# Mutating an antibody against a bacterial four-helix bundle

The target is a bacterial four helix bundle protein, or possibly one domain of it: MARLVVLQIATHTAAAVAAARLVHPVFAKQLVRSSSSVALNIAEGTGRFGRDRLQHYRIAYGSCQEAKTTVEILVLSGHLDRETGRQWWADLHRIGGLLWGLMKSLQ

The starting antibody Fv, numbered sequentially along its heavy (H:) and light (L:) chains: VH: EVQLVQSGAEVKKPGESLNISCKASGYSFTDYYIAWVRQLPGKGLEWMGIIDPRNSNTRYSPSFQGQVTISADKSISTAYLQWRSLKASDSAVYYCAREGTFWPQLDLWGRGTLVTVSS VL: QSVLTQPPSVSGAPGQRVTISCAGSSSKIGAGGYVYWYQQLPGTAPKLLIYGNSLRPSGVPDRFSGSKSGTSASLAITGLQAEDEADYYCQSNENRLSSDIVFGTGTKVTVL

Predicted starting complex, target first:
């Protein structure tokens, strides 16, 4: 259940980021890449076992932290609406907590 | 000094309007949300709603939607809570509090405004 | 609107340990959720006591500690002192960390 939920949230978040078509010379593309990396690595992990599954969840977790920071930068710099940024940050934060739980269960 | 200073206590009758204020000082007003919290006599805390002072976007708890208006004037670093028509059941202490952008903690509180509505 | 349930009161003698529970749904307190605690001394505004489940703001003594397990959070007060007699509230968000704050029902701590 938790694994299915985390993928749904990550996929929805990545789609929302892509659809927003943010404009920033560096961090707009960074956020698209990191948010999609979260979803795609979770999906890859569901199709693998053992250490391979754990490794993909670790990559997703790292991308999740990167995405959260990128959202913070975009909001603080005025390139992302505060309310939208707060929502994406909250979703990424929940993804991180869910991924943490999944990784611990595989160790 | 970082603080939120609220307007003074109010004694009103049912049907009257009211506007209470919350003035921020010592920090960048538009960098944080302002939340309003009600505390009925002898009861707990109730989150009423939030405003982003930068653009005046607001969100209300469902229990308070349509009951009050939250607004802000960023030029004077002040948020407001307004009633068009008070009810006796509105008698309470009303707090403003600063809410973080990403973390929804209320790390700075006004001292509260006591509102008494009696016939 | 969802509720975070706290015991109405707890009591302890000076020097003892008391704990206050805060129970909610998995969407509020479960994995990825964060819990905040507030102290409201008699006749005063609430004050942030714990944020991010277990972190203390500057000026809050370390005898106050927060924890979270499953869909429940807990505030512990060790070395109970007379000045700890207050109301304590937990907080989380409605649903998935939305901006809508939800407070717990509140717990009165009495020092015997």
């Amino acid at each position: 259940m938790a694994r299915l939920v985390v993928l749904q949230i990550a996929t929805h978040t990545a789609a929302a980021v892509a659809a927003a078509r943010l404009v920033h010379p560096v961090f707009a593309k960074q956020l698209v890449r990191s948010s999609s990396s979260v979803a795609l690595n979770i999906a890859e992990g569901t199709g693998r076992f053992g250490r391979d599954r754990l490794q993909h969840y670790r990559i997703a977790y790292g991308s999740c932290q990167e995405a959260k920071t990128t959202v913070e930068i975009l909001v603080l710099s005025g390139h992302l609406d505060r309310e939208t940024g707060r929502q994406w940050w909250a979703d990424l934060h929940r993804i991180g907590g869910l991924l943490w739980g999944l990784m611990k269960s595989l160790q | 000094e970082v603080q939120l200073v609220q307007s003074g206590a109010e004694v009103k009758k049912p049907g009257e309007s009211l506007n209470i204020s919350c003035k921020a000082s010592g920090y960048s007003f538009t960098d944080y949300y302002i939340a309003w919290v009600r505390q009925l006599p002898g009861k707990g805390l109730e989150w009423m709603g939030i405003i982003d002072p930068r653009n005046s976007n607001t969100r209300y708890s469902p229990s308070f939607q349509g009951q009050v208006t939250i607004s802000a004037d960023k030029s004077i670093s002040t948020a407001y809570l307004q009633w068009r028509s008070l009810k006796a059941s509105d008698s309470a202490v009303y707090y403003c509090a600063r809410e973080g952008t990403f973390w929804p903690q209320l790390d700075l509180w006004g001292r509260g405004t006591l509102v008494t509505v009696s016939s | 609107q969802s509720v975070l349930t706290q015991p109405p009161s707890v009591s302890g003698a000076p020097g003892q340990r008391v704990t206050i529970s805060c129970a909610g749904s998995s969407s509020k307190i479960g994995a990825g959720g964060y819990v905040y605690w507030y102290q409201q001394l008699p006749g005063t505004a609430p004050k942030l006591l714990i944020y991010g489940n277990s972190l203390r703001p500057s000026g809050v003594p370390d005898r106050f500690s927060g924890s979270k397990s499953g869909t429940s959070a807990s505030l512990a007060i060790t070395g109970l002192q007379a000045e700890d007699e207050a109301d304590y509230y937990c907080q989380s968000n409605e649903n998935r960390l939305s901006s809508d704050i939800v407070f717990g029902t509140g717990t009165k701590v009495t020092v015997l």

All structures and outcomes here were predicted by computer, and none was measured in a lab.

## 1. H:Arg54

The first mutation was H:arginine 54 to aspartate, in CDR-H2, where the arginine sat near the like charge of target Arg82. Against the baseline, meaning the best design so far, this variant was predicted to be a much weaker binder. It had no reliable docked position, and the contacts did not explain why relieving an apparent repulsion cost so much.

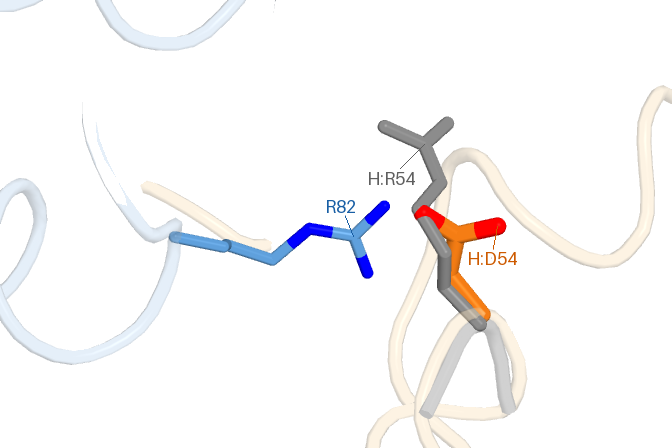
H:arginine 54 to aspartate near target Arg82, overlaid on the baseline pose, with the old side chain gray, the new one orange and target residues blue. Throughout, dashed lines are the polar contacts of just the one model drawn; only those that persist from model to model count as bonds in the text.

## 2. H:Tyr32

In CDR-H1, H:tyrosine 32 to arginine replaced a ring that only grazed target Arg82. With it in place, predicted engagement was far worse. The variant found no dependable placement, perhaps because it brought another positive charge toward Arg82.

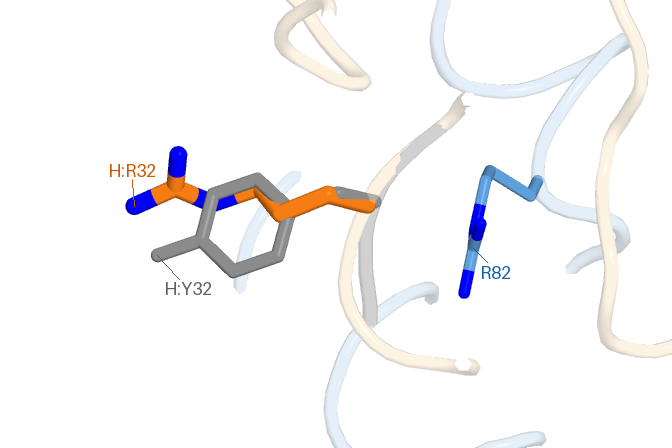
H:tyrosine 32 to arginine near target Arg82, overlaid on the baseline pose.

## 3. L:Tyr34

L:tyrosine 34 to serine changed a CDR-L1 residue that lay against target His93 and hydrogen-bonded to it. Predicted binding was much lower, with no convincing complex. Serine was probably too short to supply the ring's packing surface.

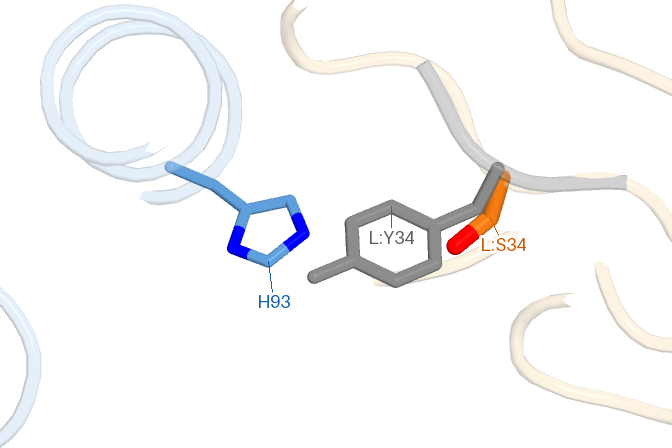
L:tyrosine 34 to serine beside target His93, overlaid on the baseline pose.

## 4. H:Thr30 and L:Ala31

H:threonine 30 to aspartate came with L:alanine 31 to valine. The threonine made a backbone hydrogen bond to target Arg82, while the alanine brushed target Arg94 and Leu98. The pair shifted predicted binding sharply downward and left the docking uncertain. These contacts offered no clear cause.

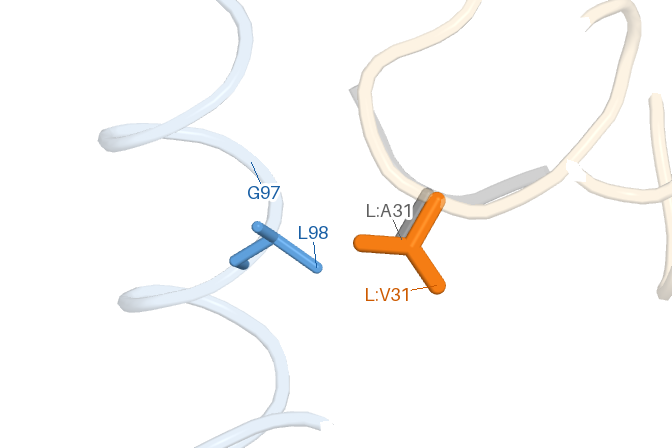
L:alanine 31 to valine near target Gly97 and Leu98, overlaid on the baseline pose.

## 5. H:Arg59, L:Gly32, L:Leu97 and L:Ser99

This variant combined H:arginine 59 to aspartate, L:glycine 32 to lysine, L:leucine 97 to aspartate and L:serine 99 to alanine. H:Arg59 formed a salt bridge with target Glu83, L:Gly32 skimmed target Arg94 and Gly97, L:Leu97 had no lasting contact, and L:Ser99 rested on target Arg86.

It was predicted to be a far weaker binder and did not dock reliably. Turning the Glu83 salt bridge into a repulsion was one plausible cause among the four changes.

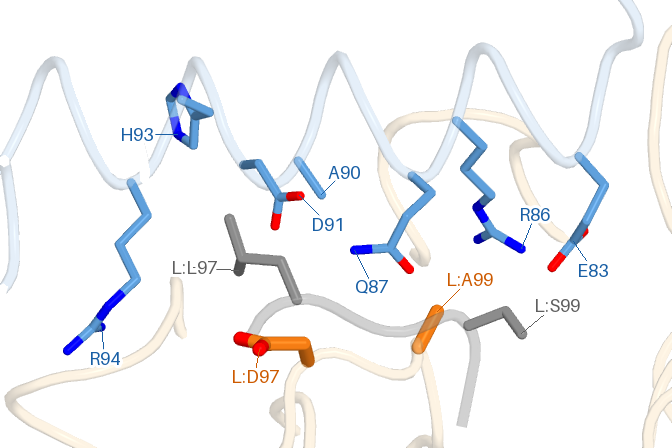
L:leucine 97 to aspartate and L:serine 99 to alanine near target Glu83, Arg86 and Arg94, overlaid on the baseline pose.

## 6. H:Phe102

H:phenylalanine 102 to methionine altered a CDR-H3 residue nestled against target Glu72, Val75, Arg86 and Trp89. With methionine there, predicted engagement was much poorer and the placement doubtful. Methionine is also hydrophobic, so this helical patch probably needed the shape of a flat, rigid ring.

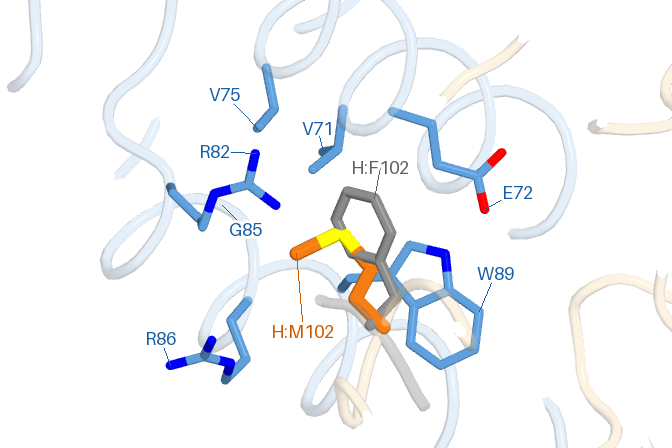
H:phenylalanine 102 to methionine among target Val71, Glu72, Val75, Arg86 and Trp89.

## 7. H:Ile50, H:Thr101, H:Phe102 and L:Ser99

The mutations were H:isoleucine 50 to tyrosine, H:threonine 101 to aspartate, H:phenylalanine 102 to tyrosine and L:serine 99 to tyrosine. H:Ile50 grazed target Arg86 and L:Ser99 leaned on it. H:Thr101 packed against target Arg82 and made a backbone hydrogen bond to Arg86, while H:Phe102 covered its helical patch.

Computed binding was far lower, without a credible pose. Three larger side chains around Arg86 may have crowded the site.

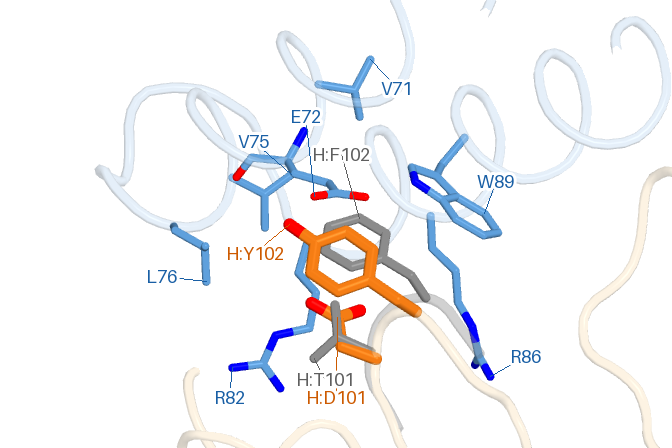
H:phenylalanine 102 to tyrosine and H:threonine 101 to aspartate near target Val75, Arg82, Arg86 and Trp89, overlaid on the baseline pose.

## 8. H:Thr101 and H:Leu106

Within CDR-H3, H:threonine 101 to aspartate was paired with H:leucine 106 to phenylalanine. The threonine touched target Arg82 and Arg86, and the leucine had no consistent contact. Together they moved predicted binding strongly for the worse, with no settled docking. Lost threonine packing or a reshaped loop could each have been responsible.

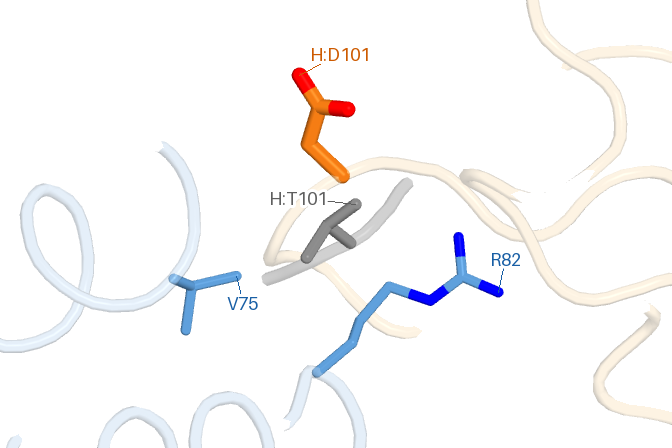
H:threonine 101 to aspartate near target Val75 and Arg82.

## 9. H:Thr101 and L:Ala31

H:threonine 101 to glutamate, against target Arg82 and Arg86, accompanied L:alanine 31 to glycine, which lightly touched target Arg94 and Leu98. This variant was predicted to be a much weaker binder and lacked a trustworthy pose. Although never tested alone, an acid at H:101 had now featured in three large losses, suggesting that snug packing mattered more there than opposite charge.

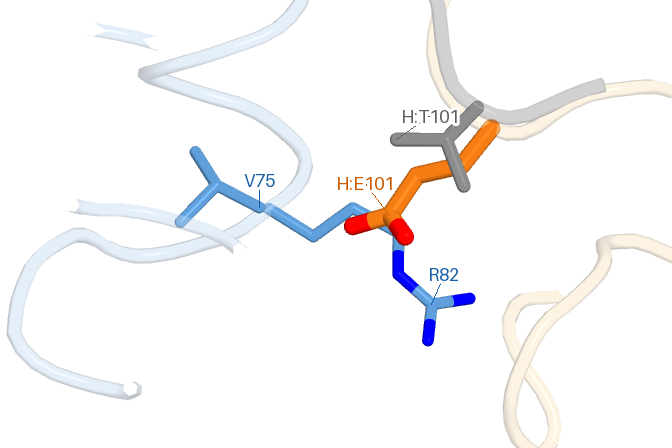
H:threonine 101 to glutamate near target Val75 and Arg82, overlaid on the baseline pose.

## 10. H:Tyr33, L:Gly32, L:Arg96 and L:Ser98

H:tyrosine 33 to aspartate joined L:glycine 32 to arginine, L:arginine 96 to proline and L:serine 98 to phenylalanine. The CDR-H1 tyrosine lay against target Arg82 and Arg86 and hydrogen-bonded to target Glu83. L:Arg96 packed against target Arg94, L:Gly32 skimmed Arg94 and Gly97, and L:Ser98 brushed target Gln87.

With these in place, predicted engagement was far worse and the docking unresolved. Swapping a ring for an acid beside Glu83 may have hurt, as may a proline in CDR-L3.

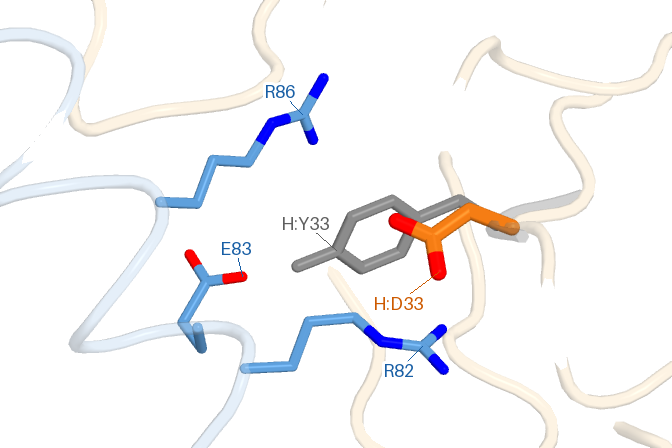
H:tyrosine 33 to aspartate beside target Arg82, Glu83 and Arg86, overlaid on the baseline pose.

## 11. H:Tyr33 and L:Ser26

H:tyrosine 33 to histidine changed the same ring beside target Arg82, Glu83 and Arg86, while L:serine 26 to tyrosine replaced a marginal contact with target Arg94. Predicted binding fell steeply, and no convincing complex emerged. The smaller, more polar histidine may have packed poorly, though the added tyrosine could also have interfered.

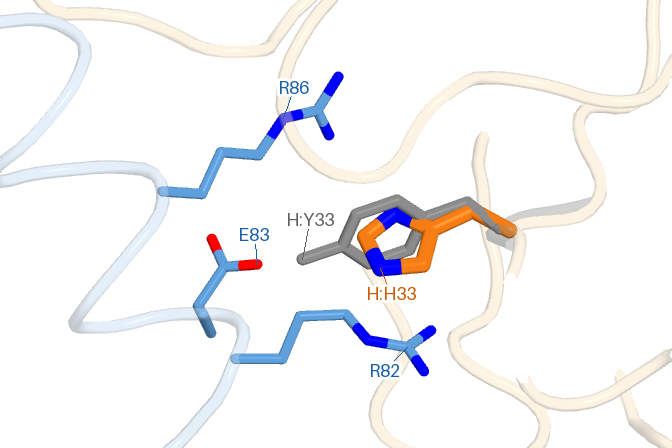
H:tyrosine 33 to histidine beside target Arg82, Glu83 and Arg86, overlaid on the baseline pose.

## 12. H:Tyr32, H:Tyr33, L:Ser27 and L:Gly32

This variant carried H:tyrosine 32 to arginine, H:tyrosine 33 to isoleucine, L:serine 27 to arginine and L:glycine 32 to leucine. H:Tyr32 grazed target Arg82, and H:Tyr33 met Arg82, Glu83 and Arg86. L:Ser27 had no regular contact, and L:Gly32 skimmed target Arg94 and Gly97.

The set shifted predicted binding far downward, with no reliable placement. H:Arg32 had done that alone, so little could be learned about the other three.

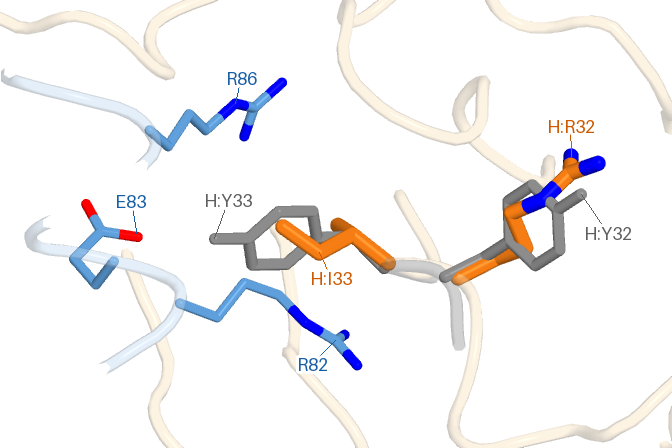
H:tyrosine 33 to isoleucine and H:tyrosine 32 to arginine near target Arg82, Glu83 and Arg86, overlaid on the baseline pose.

## 13. H:Tyr33

H:tyrosine 33 to phenylalanine removed the hydroxyl from the ring that lay against target Arg82 and Arg86 and hydrogen-bonded to Glu83. The variant was predicted to be a stronger binder and became the baseline.

The phenylalanine packed against all three residues. Nearby, H:Asn55 and H:Asn57 gained hydrogen bonds to Asp81 in a target loop, although H:Asp52 also came close to that like charge. The ring apparently mattered more than its hydroxyl, whose removal may have let CDR-H2 settle closer.

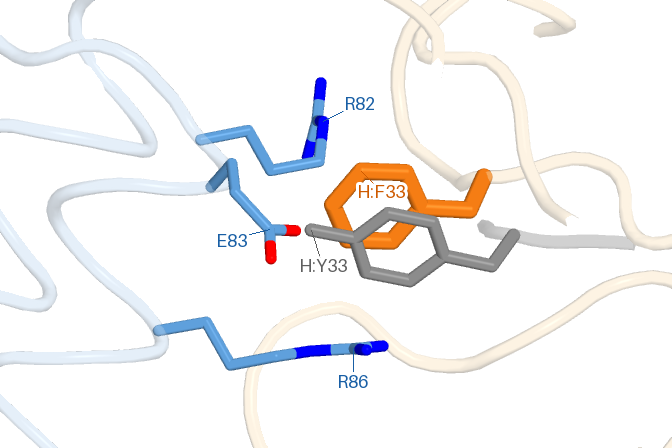
H:tyrosine 33 to phenylalanine beside target Arg82, Glu83 and Arg86.

## 14. H:Asn57 and H:Trp103

H:asparagine 57 to arginine came with H:tryptophan 103 to tyrosine. The asparagine hydrogen-bonded to target Asp81, and the tryptophan rested on target Trp89. With both in place, predicted engagement was better, and both were carried forward.

H:Arg57 formed a salt bridge with Asp81 and packed against it and Glu83, while H:Tyr103 kept the Trp89 contact. H:Phe102 also reached target Val71, and L:Tyr34 lost its hydrogen bond to target His93. A positive charge between two acids was a likely benefit, but neither mutation was tested alone.

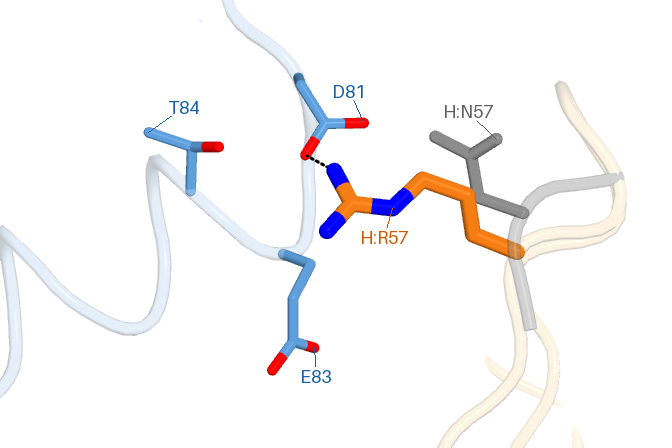
H:asparagine 57 to arginine beside target Asp81, Glu83 and Thr84.

## 15. H:Phe33 and H:Glu99

H:phenylalanine 33 to tryptophan was combined with H:glutamate 99 to aspartate. The phenylalanine lay against target Arg82 and Arg86, and the CDR-H3 glutamate formed a salt bridge with Arg86. Predicted binding was much lower and the pose uncertain, so the baseline stayed. Tryptophan may have been too bulky, or aspartate too short to reach Arg86.

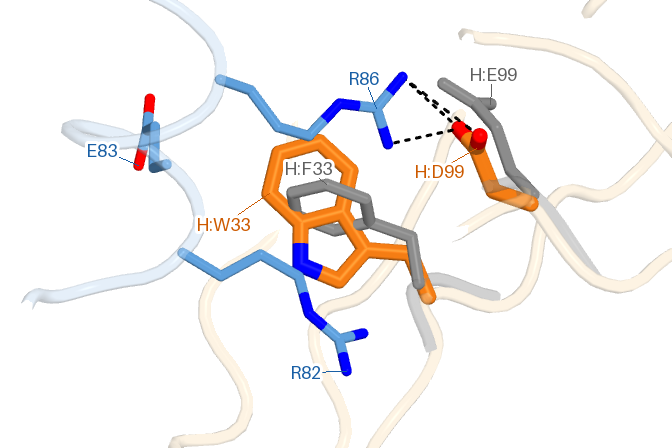
H:phenylalanine 33 to tryptophan and H:glutamate 99 to aspartate near target Arg82, Glu83 and Arg86.

## 16. L:Ala31, L:Gly33, L:Leu55 and L:Asp100

The mutations were L:alanine 31 to glycine, L:glycine 33 to asparagine, L:leucine 55 to lysine and L:aspartate 100 to asparagine. None of these light-chain CDR positions held a persistent target contact in the baseline. Together they shifted predicted binding favorably, and all were kept.

The new residues made no lasting contacts either, so the gain had no direct explanation. Since L:Gly31 was tolerated here, H:Glu101 looked the likelier cause of the loss in variant 9.

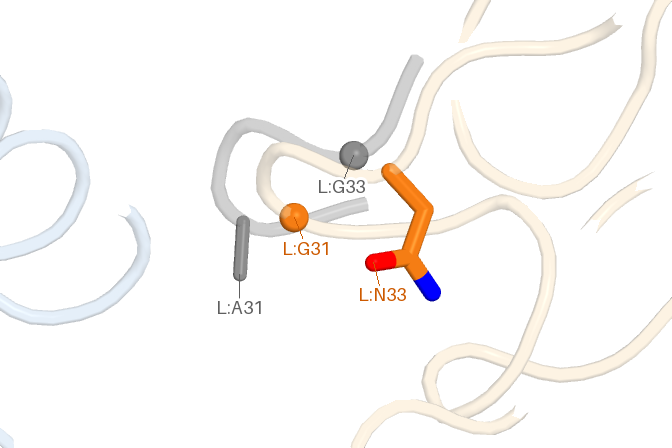
L:alanine 31 to glycine and L:glycine 33 to asparagine, with no target residue close enough to draw.

## What the predictions favor

Variant 16 was the best overall, predicted to bind far better than the start through a confidently modelled interface. It combined the mutations of variants 13, 14 and 16: VH: EVQLVQSGAEVKKPGESLNISCKASGYSFTDYFIAWVRQLPGKGLEWMGIIDPRNSRTRYSPSFQGQVTISADKSISTAYLQWRSLKASDSAVYYCAREGTFYPQLDLWGRGTLVTVSS VL: QSVLTQPPSVSGAPGQRVTISCAGSSSKIGGGNYVYWYQQLPGTAPKLLIYGNSKRPSGVPDRFSGSKSGTSASLAITGLQAEDEADYYCQSNENRLSSNIVFGTGTKVTVL

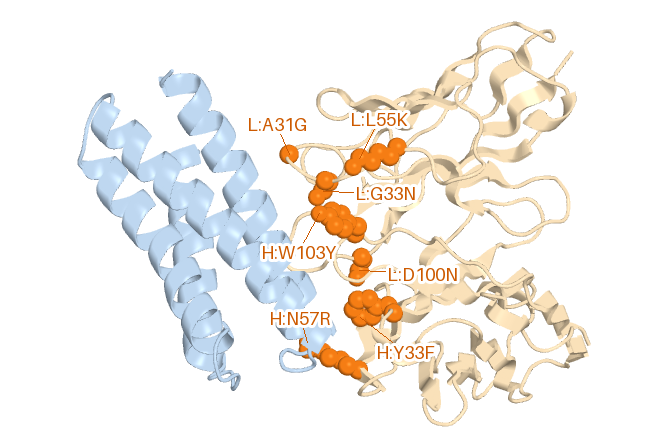
The final complex, with the target pale blue, the binder pale orange and side chains that differ from the start as orange spheres.

The interface centered on target Arg82 and Arg86. The predictions favored phenylalanine at H:33 and threonine at H:101 against them, with H:Asp52 pairing with Arg82 and H:Glu99 with Arg86. The target's acids were met by arginines, H:Arg57 for Asp81 and H:Arg59 for Glu83. Aromatic rings covered the rest: H:Phe102 on the patch around target Val71, Val75 and Trp89, H:Tyr103 on Trp89, and L:Tyr34 on target His93.

The clearest mutations to avoid, each tested alone, were methionine at H:102, serine at L:34, arginine at H:32 and aspartate at H:54. In the final model, H:Arg54 hydrogen-bonded to the backbone of target Val75, a possible reason to keep it despite its charge. Acids at H:101 and residues other than phenylalanine or tyrosine at H:33 also looked unfavorable, though only in combinations. Overall, the predictions favored preserving the ring packing and matching charges around it, while a nearby target arginine was not reason enough to add an acid.